# Nanobody mutations against a Chitinophaga cytochrome c domain-containing protein

Target, cytochrome c domain-containing protein from Chitinophaga (possibly one domain of it): MQIMKTLVSVFLMATLLWACSPGLNPENTAKVEEAFAKYEDSPGKTVFRDKCAKCHGYRLPETRLAEKWPKTIDKMAPKAKLTDDQKAAVLAFVTKYAKAS

Starting nanobody: QVQLQESGGGLVQAGGSLRLSCAASERLSSFDAVGWFRQGPGKEREFAAAIIFKGNITYYADSVKGRFTISRDNDKNTVYLQMNSLKPDDTAVYYCAAADDFEKFVNPRLRSKAYWGQGTQVTVSS

In silico complex, binder last:
């Protein structure tokens, strides 16, 4: 009985940690370069890489479904000081590589 | 060749409304995105609104958000821009655009590869 309660608690803790994965650390230049190498070059990729990780690390495009990205960009854009054209460019980038539905 | 034809432009007083239409020669579903750009006097062409079919996204420039609404009628192959609470700063030529990749709208190097209408003039008087 006590062994089963312990195993269930460990499993639940592991699943919670998985669901709350941190963003990619922008100071780890090798991992950033590797993660971004798979994306085609675009104005949106450049703006995202340069402006969209300063406070929390990168939330890569694949972490959200396409329909979730507009709200995320609207929340991020004032803090990152994105122009309307930069927001549209970032939207094109993240929806192209968004989580498959 | 894809053809886009805008209509519904004109002269309107500030605070007024207009509805622009863009008729496409093909089904709208053959594109990844359709939308509207505008070019004011002495300004560069700028994004106003789009429908991105991946994720069924409508997206607006901050300058028009809450006042403009983009919509479509797939049976008529037509995209609409409802423009409310118009301001003199909204004076521009409005261009309909369509592309098989939304990137073509937002990347200046690729914009010539999108399909563009010839534009419709909207003039908002004070």
């Amino acid at each position: 009985m006590q062994i089963m309660k312990t195993l269930v608690s460990v499993f639940l803790m592991a699943t919670l940690l998985w669901a709350c994965s941190p963003g990619l650390n922008p100071e780890n230049t090798a991992k950033v370069e590797e993660a971004f190498a798979k994306y085609e070059d675009s104005p949106g990729k450049t703006v995202f890489r340069d402006k969209c990780a300063k406070c929390h690390g990168y939330r890569l495009p694949e972490t959200r479904l396409a329909e979730k990205w507009p709200k995320t960009i609207d929340k991020m854009a004032p803090k990152a000081k994105l122009t309307d054209d930069q927001k549209a460019a970032v939207l094109a980038f993240v929806t192209k590589y968004a989580k498959a539905s | 060749q894809v053809q886009l034809q805008e209509s519904g432009g004109g002269l309107v007083q500030a605070g007024g409304s207009l509805r622009l239409s863009c008729a496409a020669s093909e089904r709208l579903s053959s594109f990844d995105a359709v939308g509207w750009f505008r070019q004011g006097p002495g300004k560069e062409r700028e994004f106003a609104a789009a429908i991105i079919f991946k994720g069924n996204i409508t997206y607006y420039a901050d300058s028009v958000k809450g006042r403009f609404t983009i919509s479509r009628d797939n049976d008529k192959n037509t995209v609409y821009l409802q423009m409310n609470s118009l301001k003199p700063d909204d004076t521009a030529v409005y261009y309909c655009a369509a592309a098989d990749d939304f990137e073509k709208f937002v990347n200046p190097r690729l914009r010539s590869k999108a399909y563009w209408g010839q534009g419709t003039q909207v003039t908002v008087s004070s």

Every structure and outcome below was computed, not measured: these are plausible model predictions that no experiment has checked. Residues are numbered sequentially along each chain.

## Trial 1: G55L

G55 sits in CDR2 of the nanobody. With no side chain to offer, it made only slight contact with target E67. The mutation put a greasy, branched side chain there.

G55L was predicted to impair binding relative to the starting design, which stayed the current lead. L55 did reach the target, resting against A66 and T95. However, neighbouring binder residue K54 lost its hydrogen bond to the backbone of target T95, and binder I57 lost its contact with target A66. Leucine cannot form a side-chain hydrogen bond, so the added contact probably did not make up for the lost one.

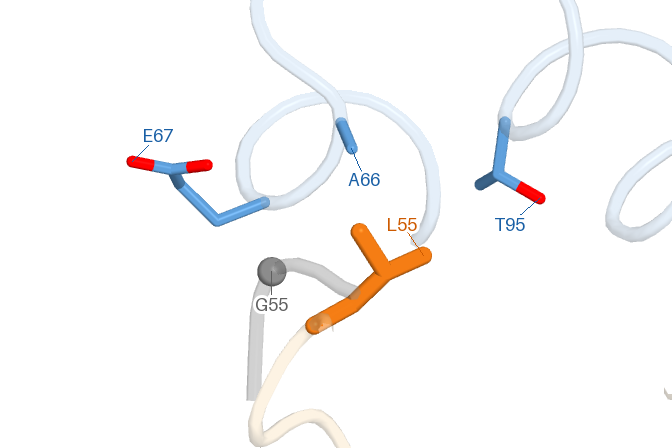
G55L, with the old side chain in gray, the new one in orange and target residues A66, E67 and T95 in blue. Dashes in these pictures mark polar contacts in a single prediction; a bond that most other predictions lack is treated as absent in the text.

## Trial 2: Y59D + D101Y

This trial changed two binder loops. In CDR2, Y59 lay against target P70, K87 and L91 and hydrogen-bonded to target D74. In CDR3, D101 formed a salt bridge with target K96. The mutations placed an acid at 59 and an aromatic ring at 101.

The pair was far inferior to the current lead by the score, and the starting design was kept. Neither new side chain could be placed reliably, so no replacement contacts can be described. An acid at 59 would bring negative charge towards target D74, which may have contributed, but the trial does not separate the two mutations.

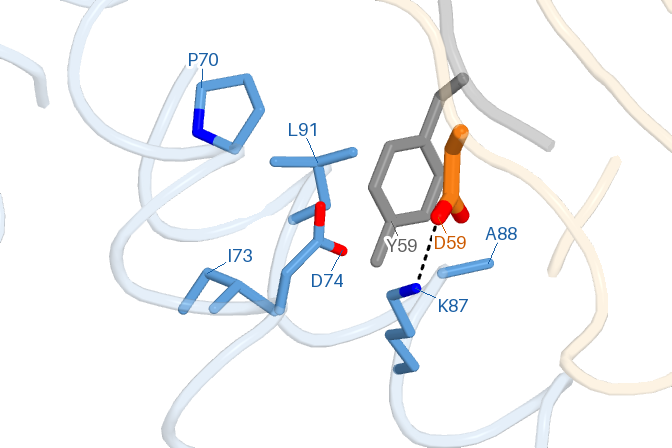
Y59D, shown with target residues P70, I73, D74, K87, A88 and L91.

## Trial 3: Y59F

Here Y59 was changed alone. Phenylalanine keeps the aromatic ring of tyrosine but lacks its hydroxyl group. In the current lead, that tyrosine combined contacts to target P70, K87 and L91 with a hydrogen bond to target D74.

Predicted affinity decreased, and Y59 was retained. F59 still lay against P70, K87 and L91 and also touched target A88. What disappeared was the hydrogen bond to D74, and its loss is the likely reason for the poorer result in this design.

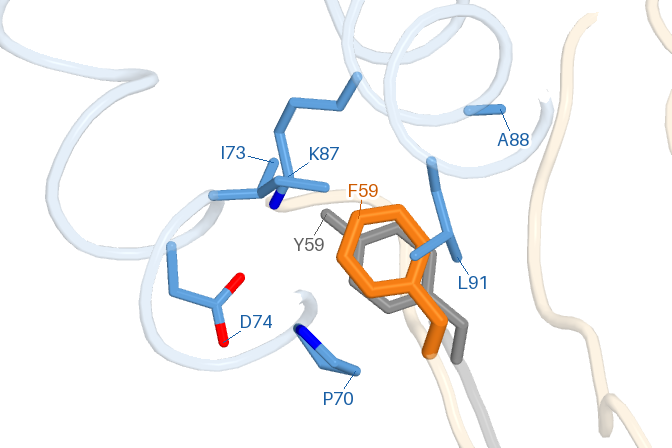
Y59F, shown with target residues P70, I73, D74, K87, A88 and L91.

## Trial 4: D101I

This mutation replaced the CDR3 acid D101, the salt-bridge partner of target K96, with an uncharged aliphatic residue.

D101I was inferior to the current lead by the score, so D101 stayed. I101 found no lasting contact on the target. The simplest inference is that isoleucine could not replace the attraction between the aspartate and the positively charged lysine.

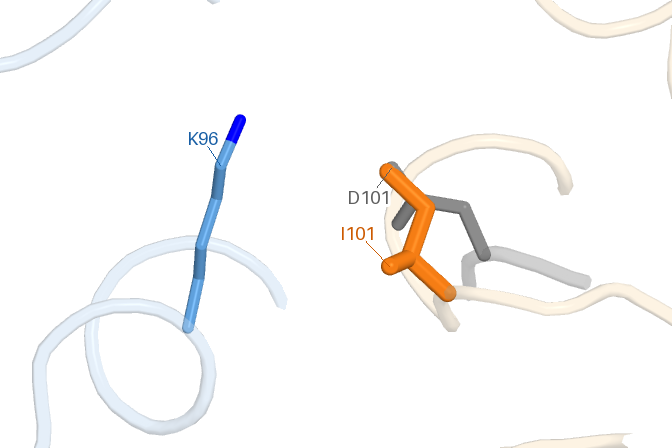
D101I, shown with target residue K96.

## Trial 5: K54Y

K54, in CDR2, used its side chain to hydrogen-bond to the backbone of target T95. The mutation exchanged this long, flexible, charged residue for a bulky aromatic one.

The change was predicted to impair binding severely, and the current lead was again unchanged. The model gave no dependable position for Y54, so its contacts cannot be listed. Tyrosine's rigid ring may have been a poor substitute for the flexible lysine chain.

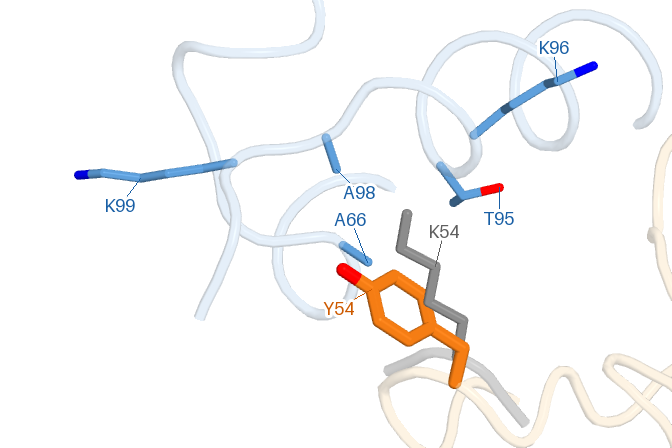
K54Y, shown with target residues A66, T95, K96, A98 and K99.

## Trial 6: G55N + E103D

G55 in CDR2 was changed to a small polar residue, while E103 in CDR3 was shortened by one carbon with its negative charge kept. G55 had grazed target E67, and E103 had lightly touched target S42, P43 and A92.

Predicted affinity fell, and neither mutation was carried forward. N55 rested against target A66, while D103 kept only light contact with S42 and A92. Elsewhere, binder K54 lost its hydrogen bond to the T95 backbone. That loss may explain part of the decline, but the two mutations were not tested apart.

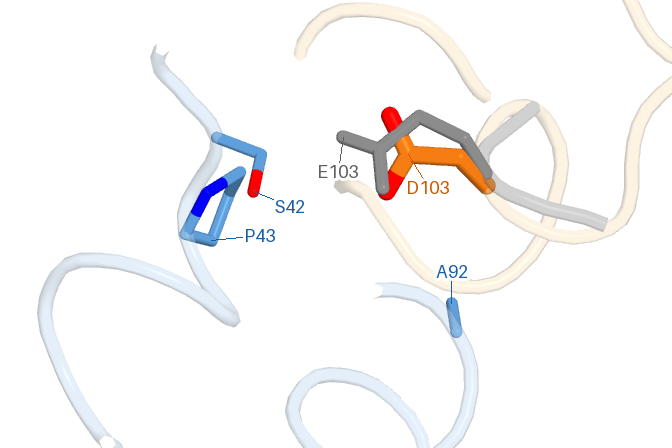
E103D, shown with target residues S42, P43 and A92.

## Trial 7: I52L + Y59W

Both mutations were in CDR2. I52 contacted target L91 and was changed to leucine, another aliphatic residue of equal size. Y59, with its contacts to P70, K87 and L91 and its hydrogen bond to D74, was changed to the larger aromatic tryptophan.

The score was essentially unchanged, and the starting design remained the current lead. L52 kept its contact with L91. W59 covered target P70, I73, K87 and L91 but lost the hydrogen bond to D74. Binder F47 also lost its contact with target A88, while binder D62 was no longer close to the like-charged D74. Tryptophan's larger nonpolar surface may have offset the missing hydrogen bond.

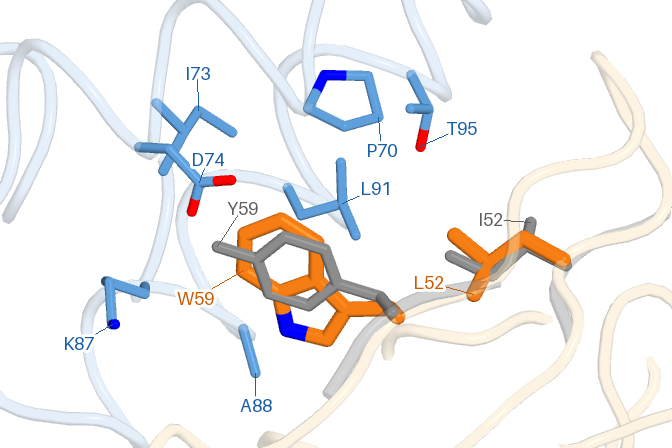
Y59W and I52L, shown with target residues P70, I73, D74, K87, A88, L91 and T95.

## Trial 8: V106L

V106, in CDR3, sat against target A88 and A89. The mutation kept the side chain aliphatic but made it longer.

V106L was far inferior by the score, and V106 was retained. L106 touched the same two alanines. Binder E103 even gained a hydrogen bond to target S42 and a contact with target A92, although binder F102 lost its contact with target L91. These contacts do not fully explain so large a drop. One possibility is that the longer side chain fitted less well beside the small alanines.

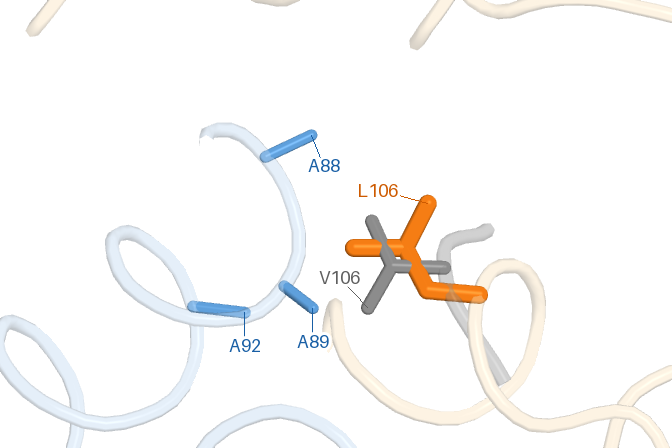
V106L, shown with target residues A88, A89 and A92.

## Trial 9: K54T + F102L

K54 in CDR2, which hydrogen-bonded to the T95 backbone, was changed to a much shorter polar residue. In CDR3, F102 lay against target L91 and A92, and its aromatic ring was replaced by an aliphatic side chain.

Together they were predicted to impair binding by a wide margin, so both original residues were kept. Neither T54 nor L102 had a trustworthy placement. Threonine's shorter reach and leucine's smaller nonpolar surface are both plausible causes, but the trial cannot divide the loss between them.

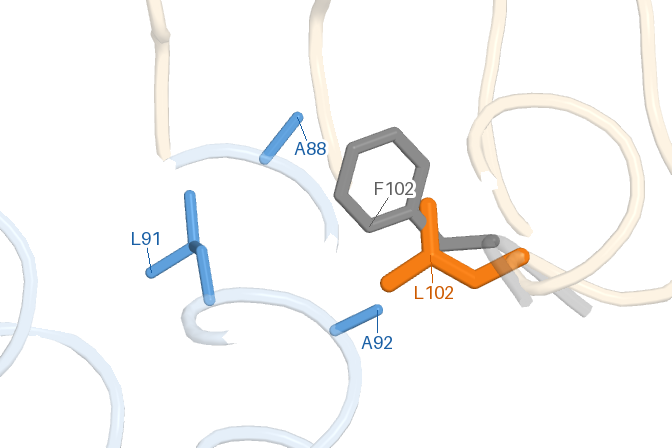
F102L, shown with target residues A88, L91 and A92.

## Trial 10: I57H

I57, in CDR2, packed against target A66, E67 and P70. Histidine put a polar ring where there had been an aliphatic side chain.

Predicted affinity decreased sharply, and I57 stayed in the current lead. The position of H57 was too uncertain to assign contacts. A likely cause is that a polar ring was less suited than isoleucine to the nonpolar surface offered by A66 and P70.

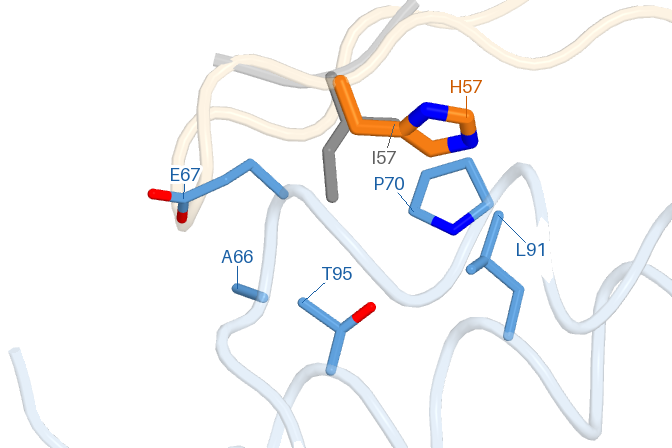
I57H, shown with target residues A66, E67, P70, L91 and T95.

## Trial 11: D101R

This mutation reversed the charge at D101, the CDR3 residue that formed a salt bridge with target K96.

D101R was inferior to the current lead by the score, and the aspartate was retained. R101 now sat close to K96, positive beside positive, and binder K54 lost its hydrogen bond to the T95 backbone. Repulsion in place of attraction is the most direct explanation.

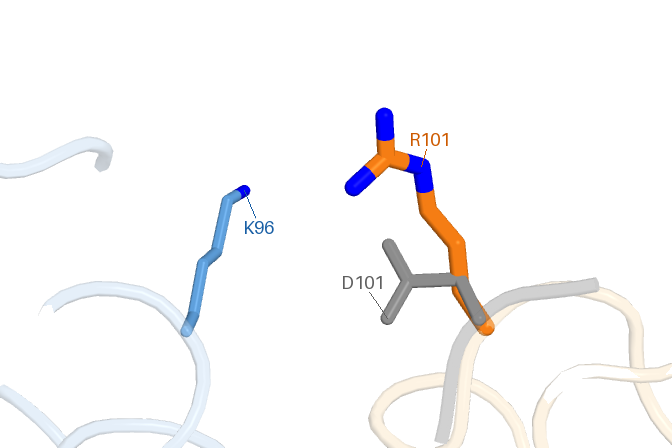
D101R, shown with target residue K96.

## Trial 12: I52S + I57H

Two CDR2 isoleucines were made polar. I52 had contacted target L91, and I57 had covered target A66, E67 and P70.

The pair was predicted to impair binding strongly, and both isoleucines stayed. Neither S52 nor H57 settled into a position the model could support. Loss of nonpolar surface fits the result. Since I57H alone had also fallen far behind, this trial says little about I52S itself.

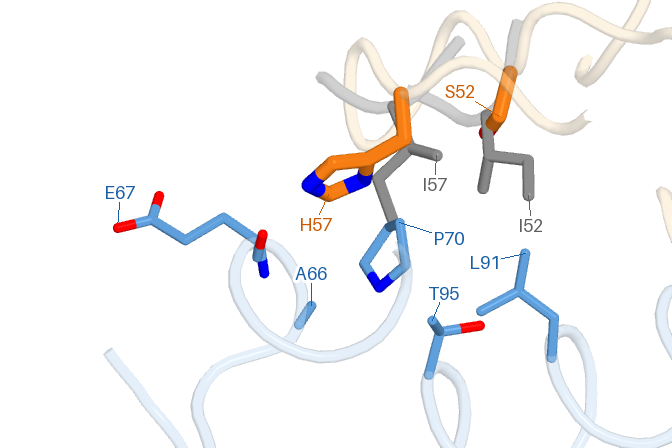
I57H and I52S, shown with target residues A66, E67, P70, L91 and T95.

## Trial 13: K54Y + Y59D

This trial combined two CDR2 mutations seen before in other settings. K54 supplied the hydrogen bond to the T95 backbone, while Y59 contacted target P70, K87 and L91 and hydrogen-bonded to D74.

The combination ranked far below the current lead, which did not change. Both new side chains were poorly defined in the model. K54Y had been strongly unfavorable by itself, so the additional effect of Y59D cannot be read from this result, though its negative charge near target D74 would not be expected to help.

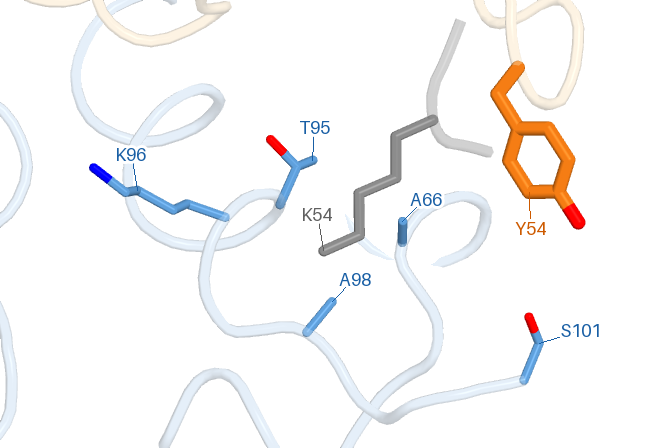
K54Y, with the variant laid onto the earlier design's pose, shown with target residues A66, T95, K96, A98 and S101.

## Trial 14: I57Q

I57 was tested with glutamine, a flexible, uncharged polar residue. The isoleucine's contacts were with target A66, E67 and P70.

I57Q was far inferior by the score, and I57 was kept. Q57 could not be positioned with confidence. As with histidine, the likely problem was a polar group replacing a nonpolar side chain.

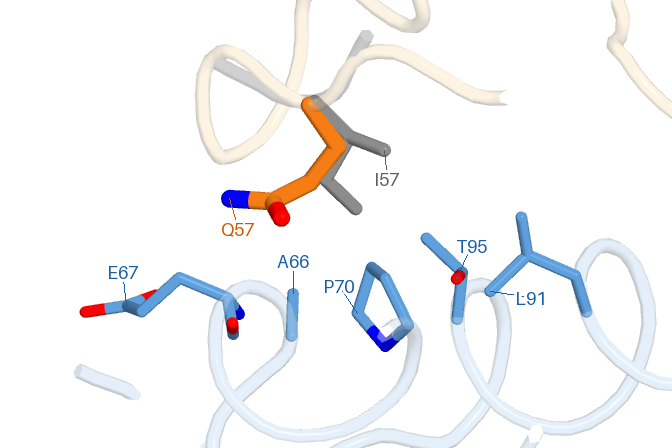
I57Q, shown with target residues A66, E67, P70, L91 and T95.

## Trial 15: G55R

G55, still making only slight contact with target E67, was changed to a long, positively charged residue.

G55R was predicted to improve binding, and it became the current lead. R55 rested against target A66 and hydrogen-bonded through its side chain to the backbone of T95. Binder K54 gave up its own bond to that backbone, so R55 effectively took over the role. Binder Y59 also gained contact with target D74. Arginine's combination of reach and hydrogen-bonding ability probably helped, as neither leucine nor asparagine had made this bond from position 55.

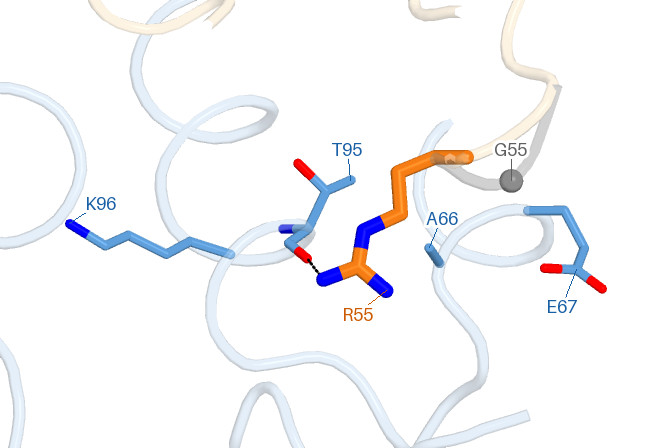
G55R, shown with target residues A66, E67, T95 and K96.

## Trial 16: I52L + Y59H

Starting from the design with R55, this trial changed two CDR2 residues. I52 now only brushed target L91. Y59 contacted target P70, D74, K87 and L91 and kept its hydrogen bond to D74.

The pair was predicted to impair binding greatly, and the G55R design remained the current lead. L52 made marginal contact with target T95. H59 touched A88 and L91 but lost P70, K87 and D74. Binder R55 gained a hydrogen bond to T95, yet binder F47 lost both its backbone hydrogen bond to target D85 and its contact with A88. Histidine's smaller, more polar ring is a plausible cause, though I52L cannot be excluded.

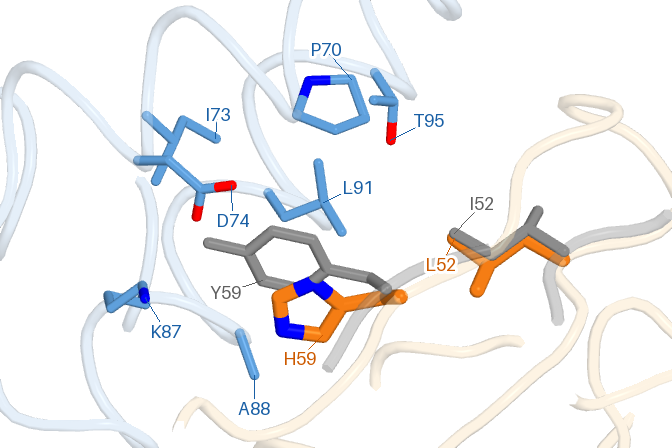
Y59H and I52L, shown with target residues P70, I73, D74, K87, A88, L91 and T95.

## Trial 17: Y59F + K113D

Y59 was changed to phenylalanine again, now beside R55, together with a charge reversal at K113 in CDR3. Y59 had its broad contacts and the hydrogen bond to D74; K113 had no steady target contact.

The pair was superior by the score, and both mutations joined G55R in the current lead. F59 lay against P70, I73, K87 and L91 without the hydrogen bond to D74. D113 did not contact the target. Binder Y60 gained a backbone hydrogen bond to target K87, and binder K65 gained contact with D74, while binder I57 lost contact with A66. Y59F alone had been unfavorable in the starting design, so the gain may depend on K113D, on R55 or on both; the contacts do not settle it.

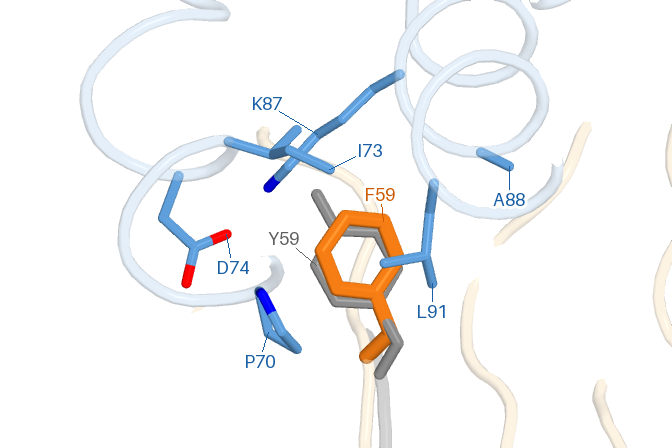
Y59F, shown with target residues P70, I73, D74, K87, A88 and L91.

## Trial 18: F105L

F105, in CDR3, had no steady contact with the target. The mutation replaced its aromatic ring with a smaller aliphatic side chain.

Predicted affinity increased, and F105L was added to the current lead. L105 did not touch the target either. Binder F47 gained contact with target D84, while binder F102 lost contact with A88. These small shifts do not clearly explain the improvement; an indirect effect within the nanobody is possible but was not shown.

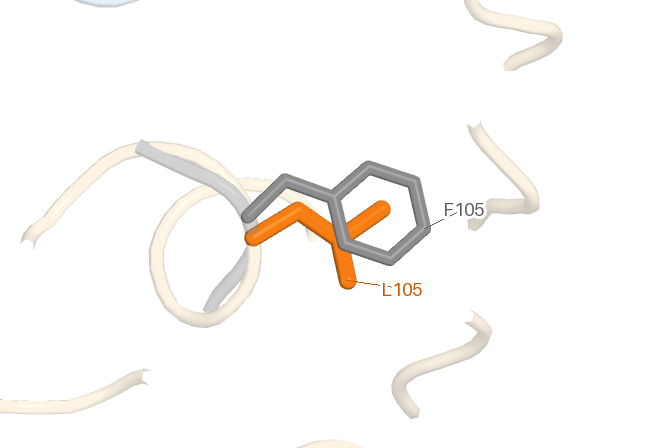
F105L, with no target residue close enough to be drawn.

## The overall best design

The last lead was the best overall, carrying G55R, Y59F, K113D and F105L. It was predicted to be far superior to the starting design.

Final nanobody: QVQLQESGGGLVQAGGSLRLSCAASERLSSFDAVGWFRQGPGKEREFAAAIIFKRNITFYADSVKGRFTISRDNDKNTVYLQMNSLKPDDTAVYYCAAADDFEKLVNPRLRSDAYWGQGTQVTVSS

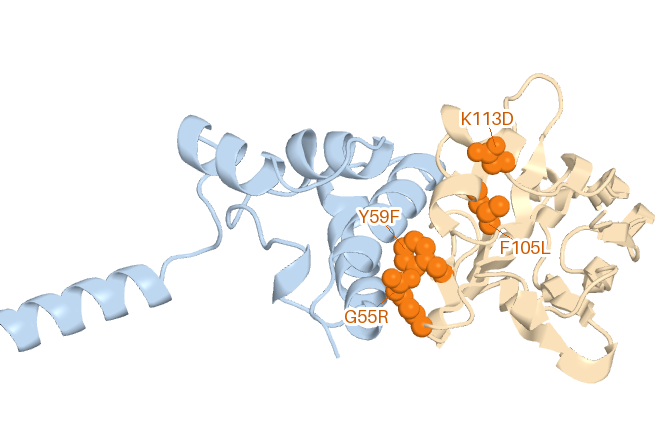
The whole final complex, with the target in pale blue, the nanobody in pale orange and the side chains that differ from the start as orange spheres.

## What this target wants from a binder

The predictions favor a nonpolar core in CDR2. Position 57 should stay aliphatic: isoleucine suits target A66 and P70, while histidine and glutamine were each strongly unfavorable alone. Position 59 favors a large aromatic side chain against P70, K87 and L91. Tyrosine and phenylalanine both appeared in leads, and tryptophan held level in a pair. Aspartate and histidine fared badly there, but only alongside other mutations. At 52, isoleucine is the safe choice; leucine and serine were never tested alone.

Next to this core, position 55 favors arginine, which can reach the T95 backbone. Leucine lowered the predicted affinity, as did asparagine in a pair. Lysine at 54 made that bond in the starting design, and tyrosine was a poor replacement. Whether 54 matters as much once R55 is present was not tested.

In CDR3, position 101 favors an acid facing target K96; isoleucine and arginine both ranked lower. Position 106 favors compact valine beside A88 and A89. Phenylalanine at 102 covers L91 and A92 and is worth keeping, although its replacement was tested only together with K54T.

In the framework, binder D62 pairs with target K87 and binder K65 with target D74. Neither was mutated, so their importance is inferred from charge alone. The main things to avoid are polar groups at 57, positive charge facing K96 and added negative charge near D74 and D84. Finally, F105L, and possibly K113D, suggest that residues without target contact can still matter, for reasons the model's contacts leave open.